The surface this antibody covered on ADP-ribosylation/crystallin J1 was mostly loops, with a few residues contributed by helices. It offered a mix of prolines, aromatic rings, glutamines and charged side chains.

The target sequence: MSSQPATTTLWRPTGPKELDLVRQSGWHAWPPRLPEQPIFYPVLNEDYAIRIARDWNVKHDGAGFVTRFEVESEFLSRYPVQQVGGRTILELWVPAEELDEFNAHIVGEIRLTHEFSHREAPVPEGEGPVAGEPAAGAPHT

The starting antibody Fv: VH: EVQLVESGGGLIQPGGSLRLSCAASGFTVSSYIMSWVRQAPGKGLEWVSVIFPGGTIYYADSVKGRFTISRDNSKNTLYLQMSSLRAEDTAVYYCARIEHSGFAYWGQGTMVTVSS VL: DIQMTQSPFTLSASVGDRVTITCRASQSVGIALNWYQQKPGKAPKLLIYAIDNLASGVPSRFSGSESGTDFTLTISSLQPEDFATYYCQQLFSFPFTFGQGTKVEIK

This is the structural model for those sequences.
């Protein structure tokens, strides 16, 4: 039996500035939060992250990115899952003060998996309450 | 079965101190986001404070510097230490557990009356 | 701070009526908008979370909806046990804030 700890896959939609800081960390860490952004929001569903990156980050940041990373599952037990919309609109709430410790429990590298631009990305009108316009896509500035 | 039971309310003079307790059963307090919410007689609900499992705490401005939220894991109990009490702190105090972005579990409340 | 303004403050209705309560947020709250029911002498009970998701055990006659920063709680056919005070609440940013409440009274 392996002695490797179990991990949980998380995603984070992000913009170019935050992604660049992640790259500068060697793909190991999320950057500190701004004072007005007290919560870091990783998400538990890839399609949710894709929607935020494609729709919110492209609109607000000019480009959107989806990242994927692994975190030790035992450590994550302190972050109850928050359903913030439909059944798959799931996120964790990580206070800014805990982010350094959170980063220390990331296993392996943060991986870029999707990239979107504002070219030909019309904003859908008439969508009902689309869950997931949380701060999860808010850029680092 | 999740249950929350508040205690420690009572009559206190302005400037006084009081500690409220919230005994939890059916879950481990330190594993969940826990909060205090209050309601003045005949009035609406007011959020007071929250503690995250990792120990991060936030307060409403109206109580910051006077109230301290804490927990004792050995007793599975949430606390609200109140000091420098004022008449406007008169309320029923509820403890609550946050789940799915809502206050999903509430205790019965404990009454605090601040009067000379 | 995000202000939550409910209307009406008091509503008189009969069993079987369709009841609509409105809550307006002073700024965007995303989807972090909840509804609570409170009966006299009791703790609040979570009714709806994230705009339109019914909490466990809540009857299907309750529903939530939104248009921008206006949020609506609807009771499709009022029952005797539904006479209570209803609160909206945002959990988007600190401080978490509640509306002033809407008392639904028997006509």
């Amino acid at each position: 039996m392996s002695s490797q700890p179990a991990t949980t896959t998380l995603w984070r939609p992000t913009g170019p500035k935050e992604l660049d800081l992640v790259r500068q960390s060697g793909w190991h860490a999320w950057p500190p939060r701004l004072p007005e952004q007290p919560i870091f929001y990783p998400v538990l569903n890839e399609d949710y992250a894709i929607r935020i990156a494609r729709d919110w980050n492209v609109k607000h940041d000019g480009a959107g990115f989806v990242t994927r990373f692994e975190v030790e599952s035992e450590f994550l037990s302190r972050y109850p899952v928050q359903q913030v919309g439909g059944r798959t609109i799931l996120e964790l709430w990580v206070p800014a003060e805990e982010l350094d410790e959170f980063n220390a429990h990331i296993v392996g590298e943060i991986r870029l998996t999707h990239e979107f631009s504002h070219r030909e990305a019309p904003v859908p009108e008439g969508e009902g309450p689309v869950a997931g316009e949380p701060a999860a896509g808010a850029p680092h500035t | 079965e999740v249950q929350l039971v508040e205690s420690g309310g009572g009559l206190i003079q302005p400037g006084g101190s009081l500690r409220l307790s919230c005994a939890a059963s059916g879950f481990t307090v330190s594993s969940y986001i826990m909060s205090w919410v209050r309601q003045a007689p005949g009035k609406g609900l007011e959020w007071v404070s929250v503690i995250f499992p990792g120990g991060t705490i936030y307060y409403a401005d109206s109580v910051k510097g006077r109230f301290t939220i804490s927990r004792d894991n050995s007793k599975n109990t949430l606390y609200l230490q109140m000091s420098s009490l004022r008449a406007e702190d008169t309320a029923v105090y509820y403890c609550a557990r946050i789940e799915h972005s809502g206050f999903a579990y509430w205790g019965q409340g404990t009454m605090v009356t601040v009067s000379s | 701070d995000i202000q939550m303004t409910q209307s009406p403050f008091t509503l008189s209705a009969s069993v079987g009526d369709r009841v609509t309560i409105t809550c307006r947020a002073s700024q965007s709250v995303g989807i972090a908008l909840n509804w609570y029911q409170q009966k006299p002498g009791k703790a609040p009970k979570l009714l709806i979370y994230a705009i339109d998701n019914l909490a466990s055990g809540v009857p299907s006659r309750f529903s939530g909806s939104e248009s921008g920063t206006d949020f609506t709680l609807t009771i499709s056919s009022l029952q005797p046990e539904d006479f209570a005070t209803y609160y909206c609440q945002q959990l988007f940013s600190f401080p978490f804030t509640f509306g002033q409440g809407t008392k639904v009274e028997i006509k």

Residues are numbered sequentially along each chain, not by an antibody convention. All structures and binding effects here came from computation rather than measurement. Each variant was compared with the parent sequence, meaning the best design up to that point.

Following light-chain S28R, the complex showed essentially unchanged predicted binding. This CDR-L1 serine had no steady target contact, whereas arginine lay against target Trp56 and formed a salt bridge with Glu133. Light-chain Phe92 also met target Gly137. Exposed salt bridges often barely repay the cost of shedding water, which may explain why the parent sequence stood.

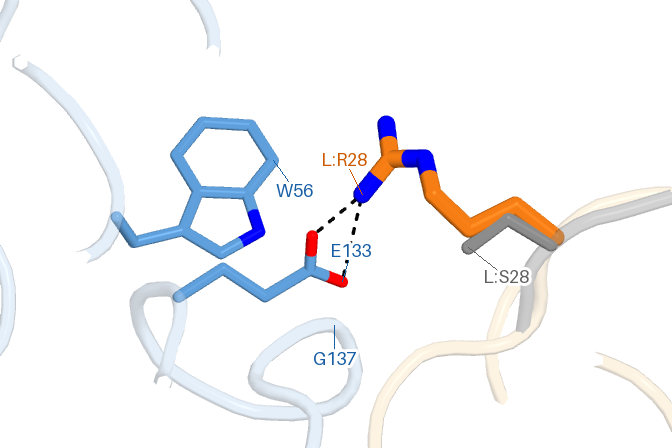
Light-chain S28R near target Trp56, Glu133 and Gly137, with the old binder laid onto the new pose, the old side chain gray, the new one orange and target residues blue. The close-ups each come from a single predicted structure, whose polar contacts are dashed; the description keeps to bonds found in a majority of the models.

For light-chain F92Y, the computed verdict was neutral. In CDR-L3, phenylalanine grazed target Tyr41 and Glu133, while tyrosine grazed Tyr41 and Ala135. The added hydroxyl apparently found nothing useful to do, and it was not kept.

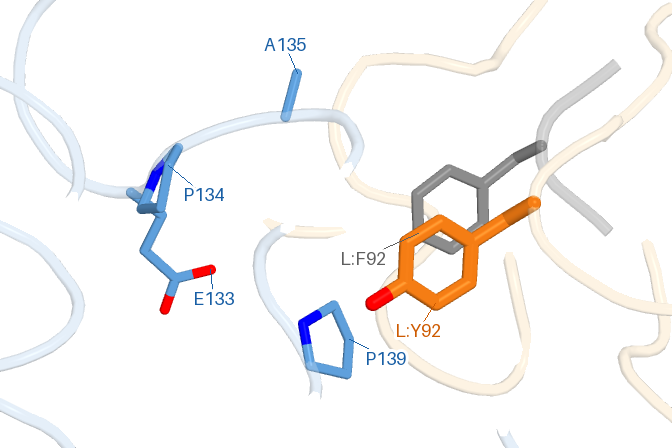
Light-chain F92Y near target Glu133, Pro134, Ala135 and Pro139.

Heavy-chain F52H was predicted to be strongly affinity-reducing and was discarded. The CDR-H2 phenylalanine had rested on target Pro95, a favorable pairing of aromatic ring and proline. The histidine variant could not be placed reliably, so a need for the larger, less polar ring remained an inference.

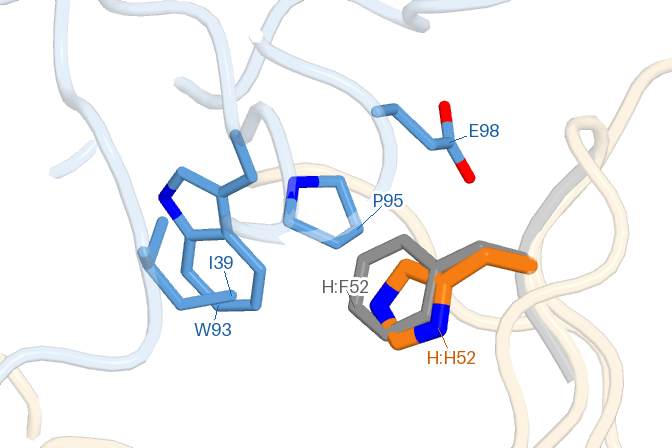
Heavy-chain F52H laid onto the earlier design's pose, with target Ile39, Trp93, Pro95 and Glu98.

Heavy-chain Y58S gave a large gain in predicted affinity and became part of the parent sequence. This CDR-H2 tyrosine had only brushed target Pro38, Pro95 and Glu97, and serine made no lasting contact. The contacts alone did not explain the gain, though the bulky ring may have hindered the fit of its neighbors.

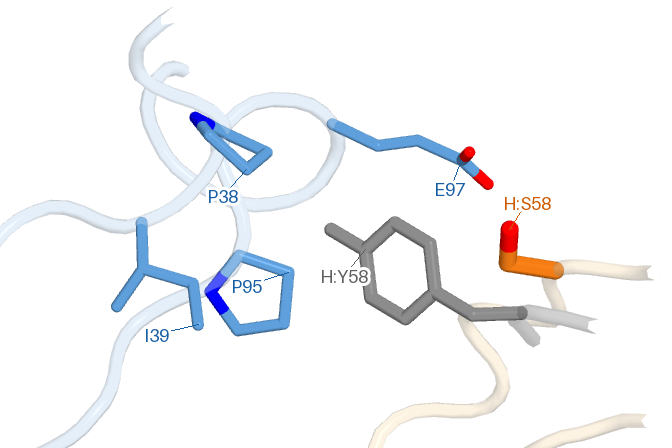
Heavy-chain Y58S near target Pro38, Ile39, Pro95 and Glu97.

With light-chain S93Y, the complex showed impaired binding in the model. The CDR-L3 serine had skimmed target Glu36 and Pro38. Tyrosine pressed against Glu36 and Gln37, and light-chain Phe92 settled on target Tyr41. Covering polar residues with a ring may have cost more than it returned, and serine stayed.

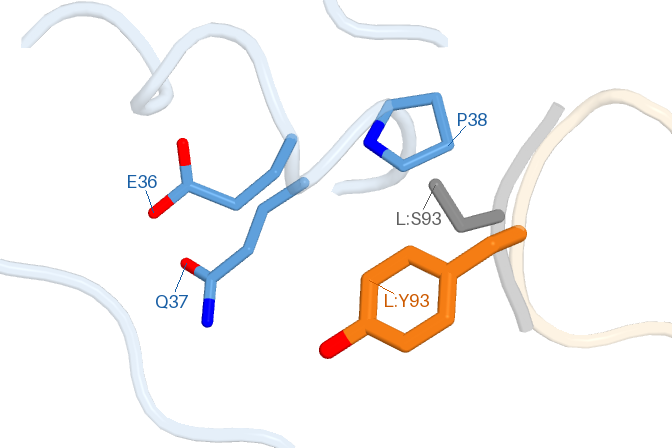
Light-chain S93Y beside target Glu36, Gln37 and Pro38.

The computed verdict on light-chain A32L was stabilizing for binding, and the change was carried forward. Alanine in CDR-L1 had scarcely reached target Ala136, but leucine contacted Tyr41, Trp93 and Ala131. Heavy-chain Phe52 also picked up target Ile39. The larger hydrophobic side chain probably filled space beside the target's aromatic rings.

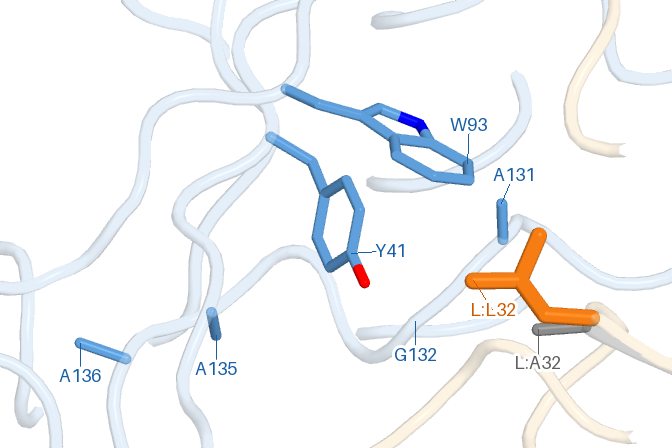
Light-chain A32L among target Tyr41, Trp93, Ala131 and Ala136.

Heavy-chain S101G registered as affinity-enhancing in the prediction and joined the parent sequence. Glycine in CDR-H3 gave up serine's contact with target Trp93 but kept the backbone hydrogen bond to Gln82. Meanwhile, heavy-chain Ile33 reached target Trp93, heavy-chain His100 hydrogen-bonded to the backbone of target Gln83, and light-chain Tyr49 met target Val84. Removing the side chain may have let the surrounding residues settle closer.

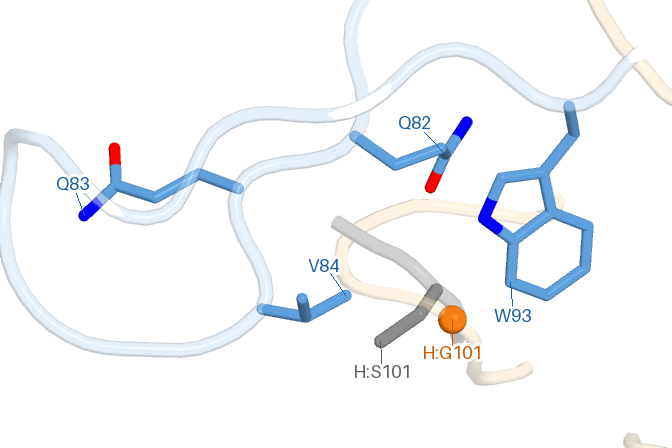
Heavy-chain S101G with target Gln82, Gln83, Val84 and Trp93.

Light-chain S28Y left predicted affinity about level and was not adopted. Serine now lightly touched target His140, whereas tyrosine lay against Trp56 and hydrogen-bonded to it. As with arginine, reaching that tryptophan brought no clear benefit, suggesting that this position contributed little.

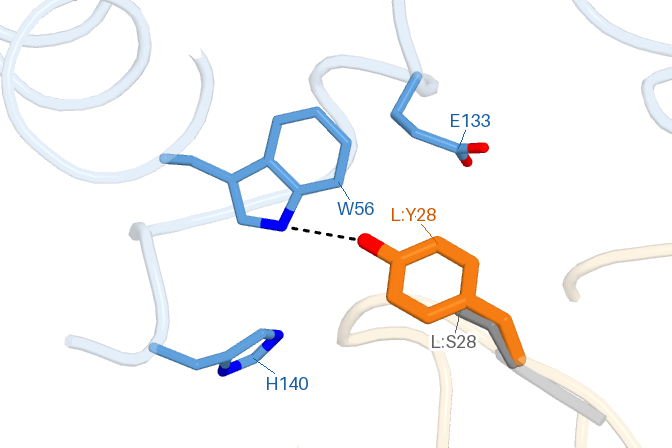
Light-chain S28Y near target Trp56, Glu133 and His140.

After heavy-chain P53N, modelled binding was severely impaired. The CDR-H2 proline had leaned on target Arg78. Asparagine kept that contact and added a hydrogen bond to the arginine's backbone, but the binder shifted position. Proline, which was retained, may have held the loop in a shape worth more than the extra bond.

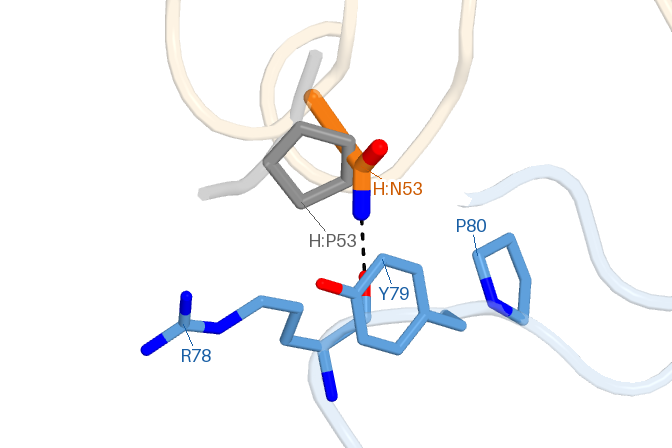
Heavy-chain P53N beside target Arg78, Tyr79 and Pro80.

For heavy-chain T56V, the predicted verdict was strongly destabilizing for binding, so threonine stayed. This CDR-H2 residue had contacted target Pro95 and Glu97 and hydrogen-bonded to Glu98. Valine touched the same residues without the bond. Heavy-chain Ile33 also lost target Trp93, while light-chain Ile31 gained target Glu133. Valine is close to threonine in shape, so the likely cause was a methyl replacing a hydroxyl beside a carboxylate.

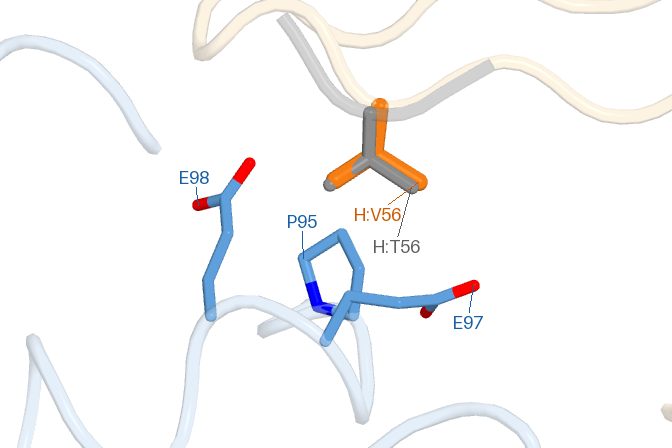
Heavy-chain T56V with target Pro95, Glu97 and Glu98.

Light-chain F92S was computed to be affinity-neutral and was set aside. Phenylalanine by now rested on target His140. Serine only brushed target Pro38 and Tyr41, while neighboring light-chain Ser93 gained contact with that proline. Together with the tyrosine variant, this suggested that the ring was dispensable.

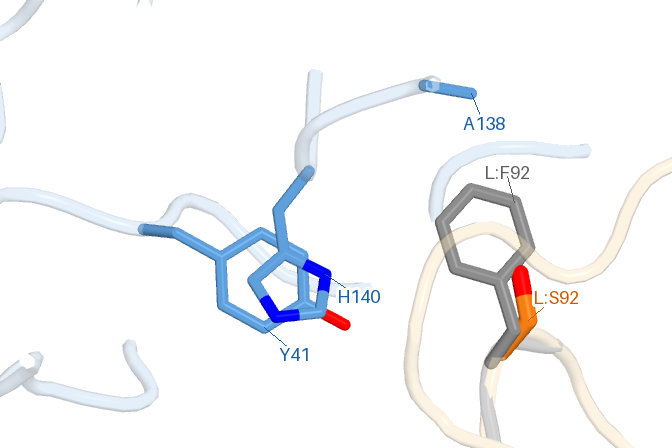
Light-chain F92S near target Tyr41, Ala138 and His140.

Heavy-chain T56R brought a large loss of predicted affinity and was dropped. A positive charge might seem suited to target Glu97 and Glu98, but no dependable bound structure emerged. Arginine was perhaps too long to reproduce threonine's fit against target Pro95 and its hydrogen bond to Glu98.

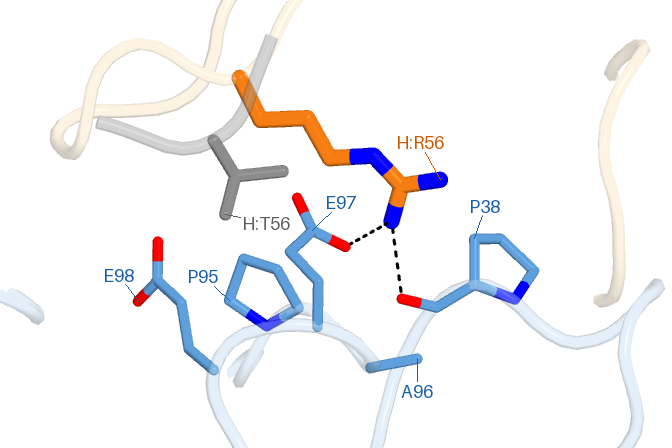
Heavy-chain T56R near target Pro38, Pro95, Glu97 and Glu98.

Following heavy-chain H100I, the complex showed much weaker predicted binding. The CDR-H3 histidine had lain against target Gln83 and hydrogen-bonded to its backbone. Isoleucine preserved the main-chain bond to target Gln82 but instead contacted Gln82, Leu90 and Glu91. The binder moved, and light-chain Ser93 met target Pro38. Histidine was kept, its polar ring probably helping to align the loops as a hydrocarbon could not.

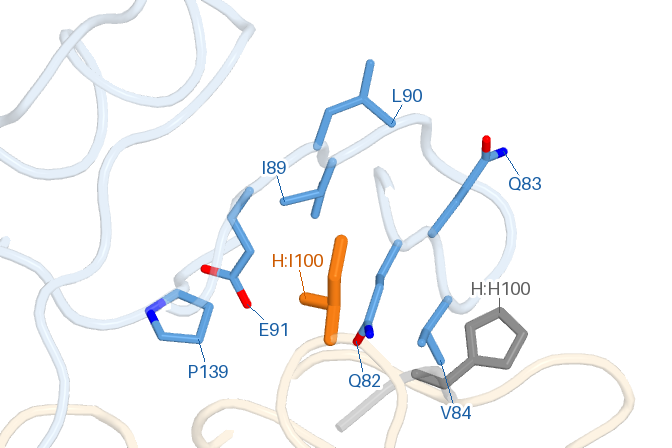
Heavy-chain H100I with target Gln82, Gln83, Leu90 and Glu91.

On light-chain L32V, the modelled verdict was neutral, and leucine remained. The shorter valine lost target Tyr41 but still reached Trp93, hinting that the tryptophan was the more important partner for this CDR-L1 position.

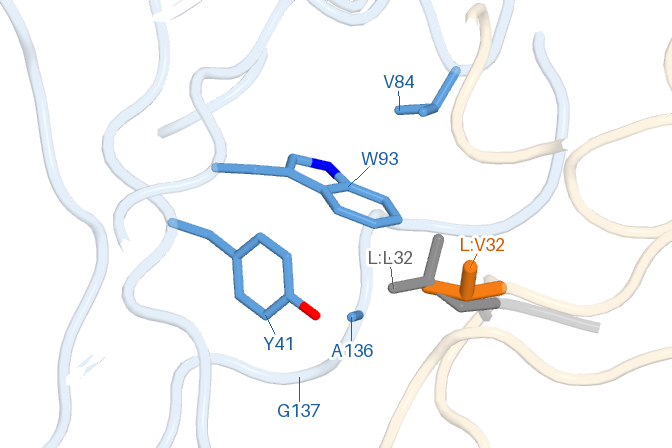
Light-chain L32V near target Tyr41, Val84 and Trp93.

The best design overall combined heavy-chain Y58S and S101G with light-chain A32L. It was predicted to bind far better than the starting antibody, and its interface was modelled with confidence.

The final sequence: VH: EVQLVESGGGLIQPGGSLRLSCAASGFTVSSYIMSWVRQAPGKGLEWVSVIFPGGTISYADSVKGRFTISRDNSKNTLYLQMSSLRAEDTAVYYCARIEHGGFAYWGQGTMVTVSS VL: DIQMTQSPFTLSASVGDRVTITCRASQSVGILLNWYQQKPGKAPKLLIYAIDNLASGVPSRFSGSESGTDFTLTISSLQPEDFATYYCQQLFSFPFTFGQGTKVEIK

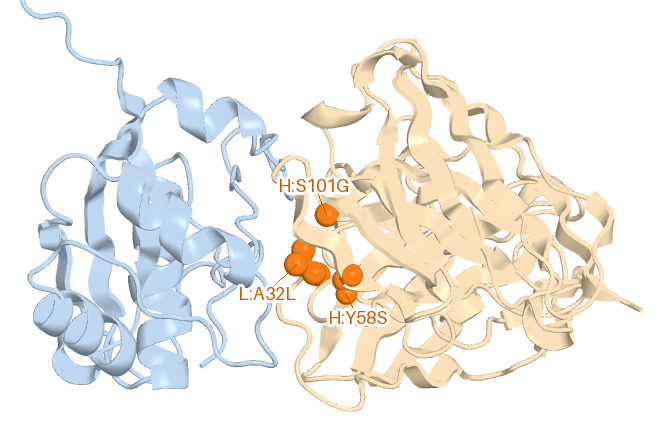
The whole final complex, with the target pale blue, the binder pale orange and the side chains that differ from the start as orange spheres.

Against this target, the predictions favored a CDR-H2 with heavy-chain Phe52 against target Ile39 and Pro95, rigid heavy-chain Pro53 against target Arg78, and the small hydroxyl-bearing heavy-chain Thr56 bonded to target Glu98. In CDR-H3, they favored heavy-chain His100 and Gly101, which hydrogen-bonded along target Gln82 and Gln83. At heavy-chain position 58, a small serine was much preferred to tyrosine.

The light chain supplied much of the hydrophobic cover. Leucine or valine at light-chain position 32 suited target Trp93, which light-chain Leu91 and heavy-chain Ile33 also contacted, while light-chain Ile31, Tyr49 and Ala50 gathered around target Val84. Light-chain positions 28 and 92 tolerated the changes tried without rewarding them. The predictions argued against tyrosine at light-chain 93 and, in the heavy chain, against histidine at 52, asparagine at 53, valine or arginine at 56, and isoleucine at 100.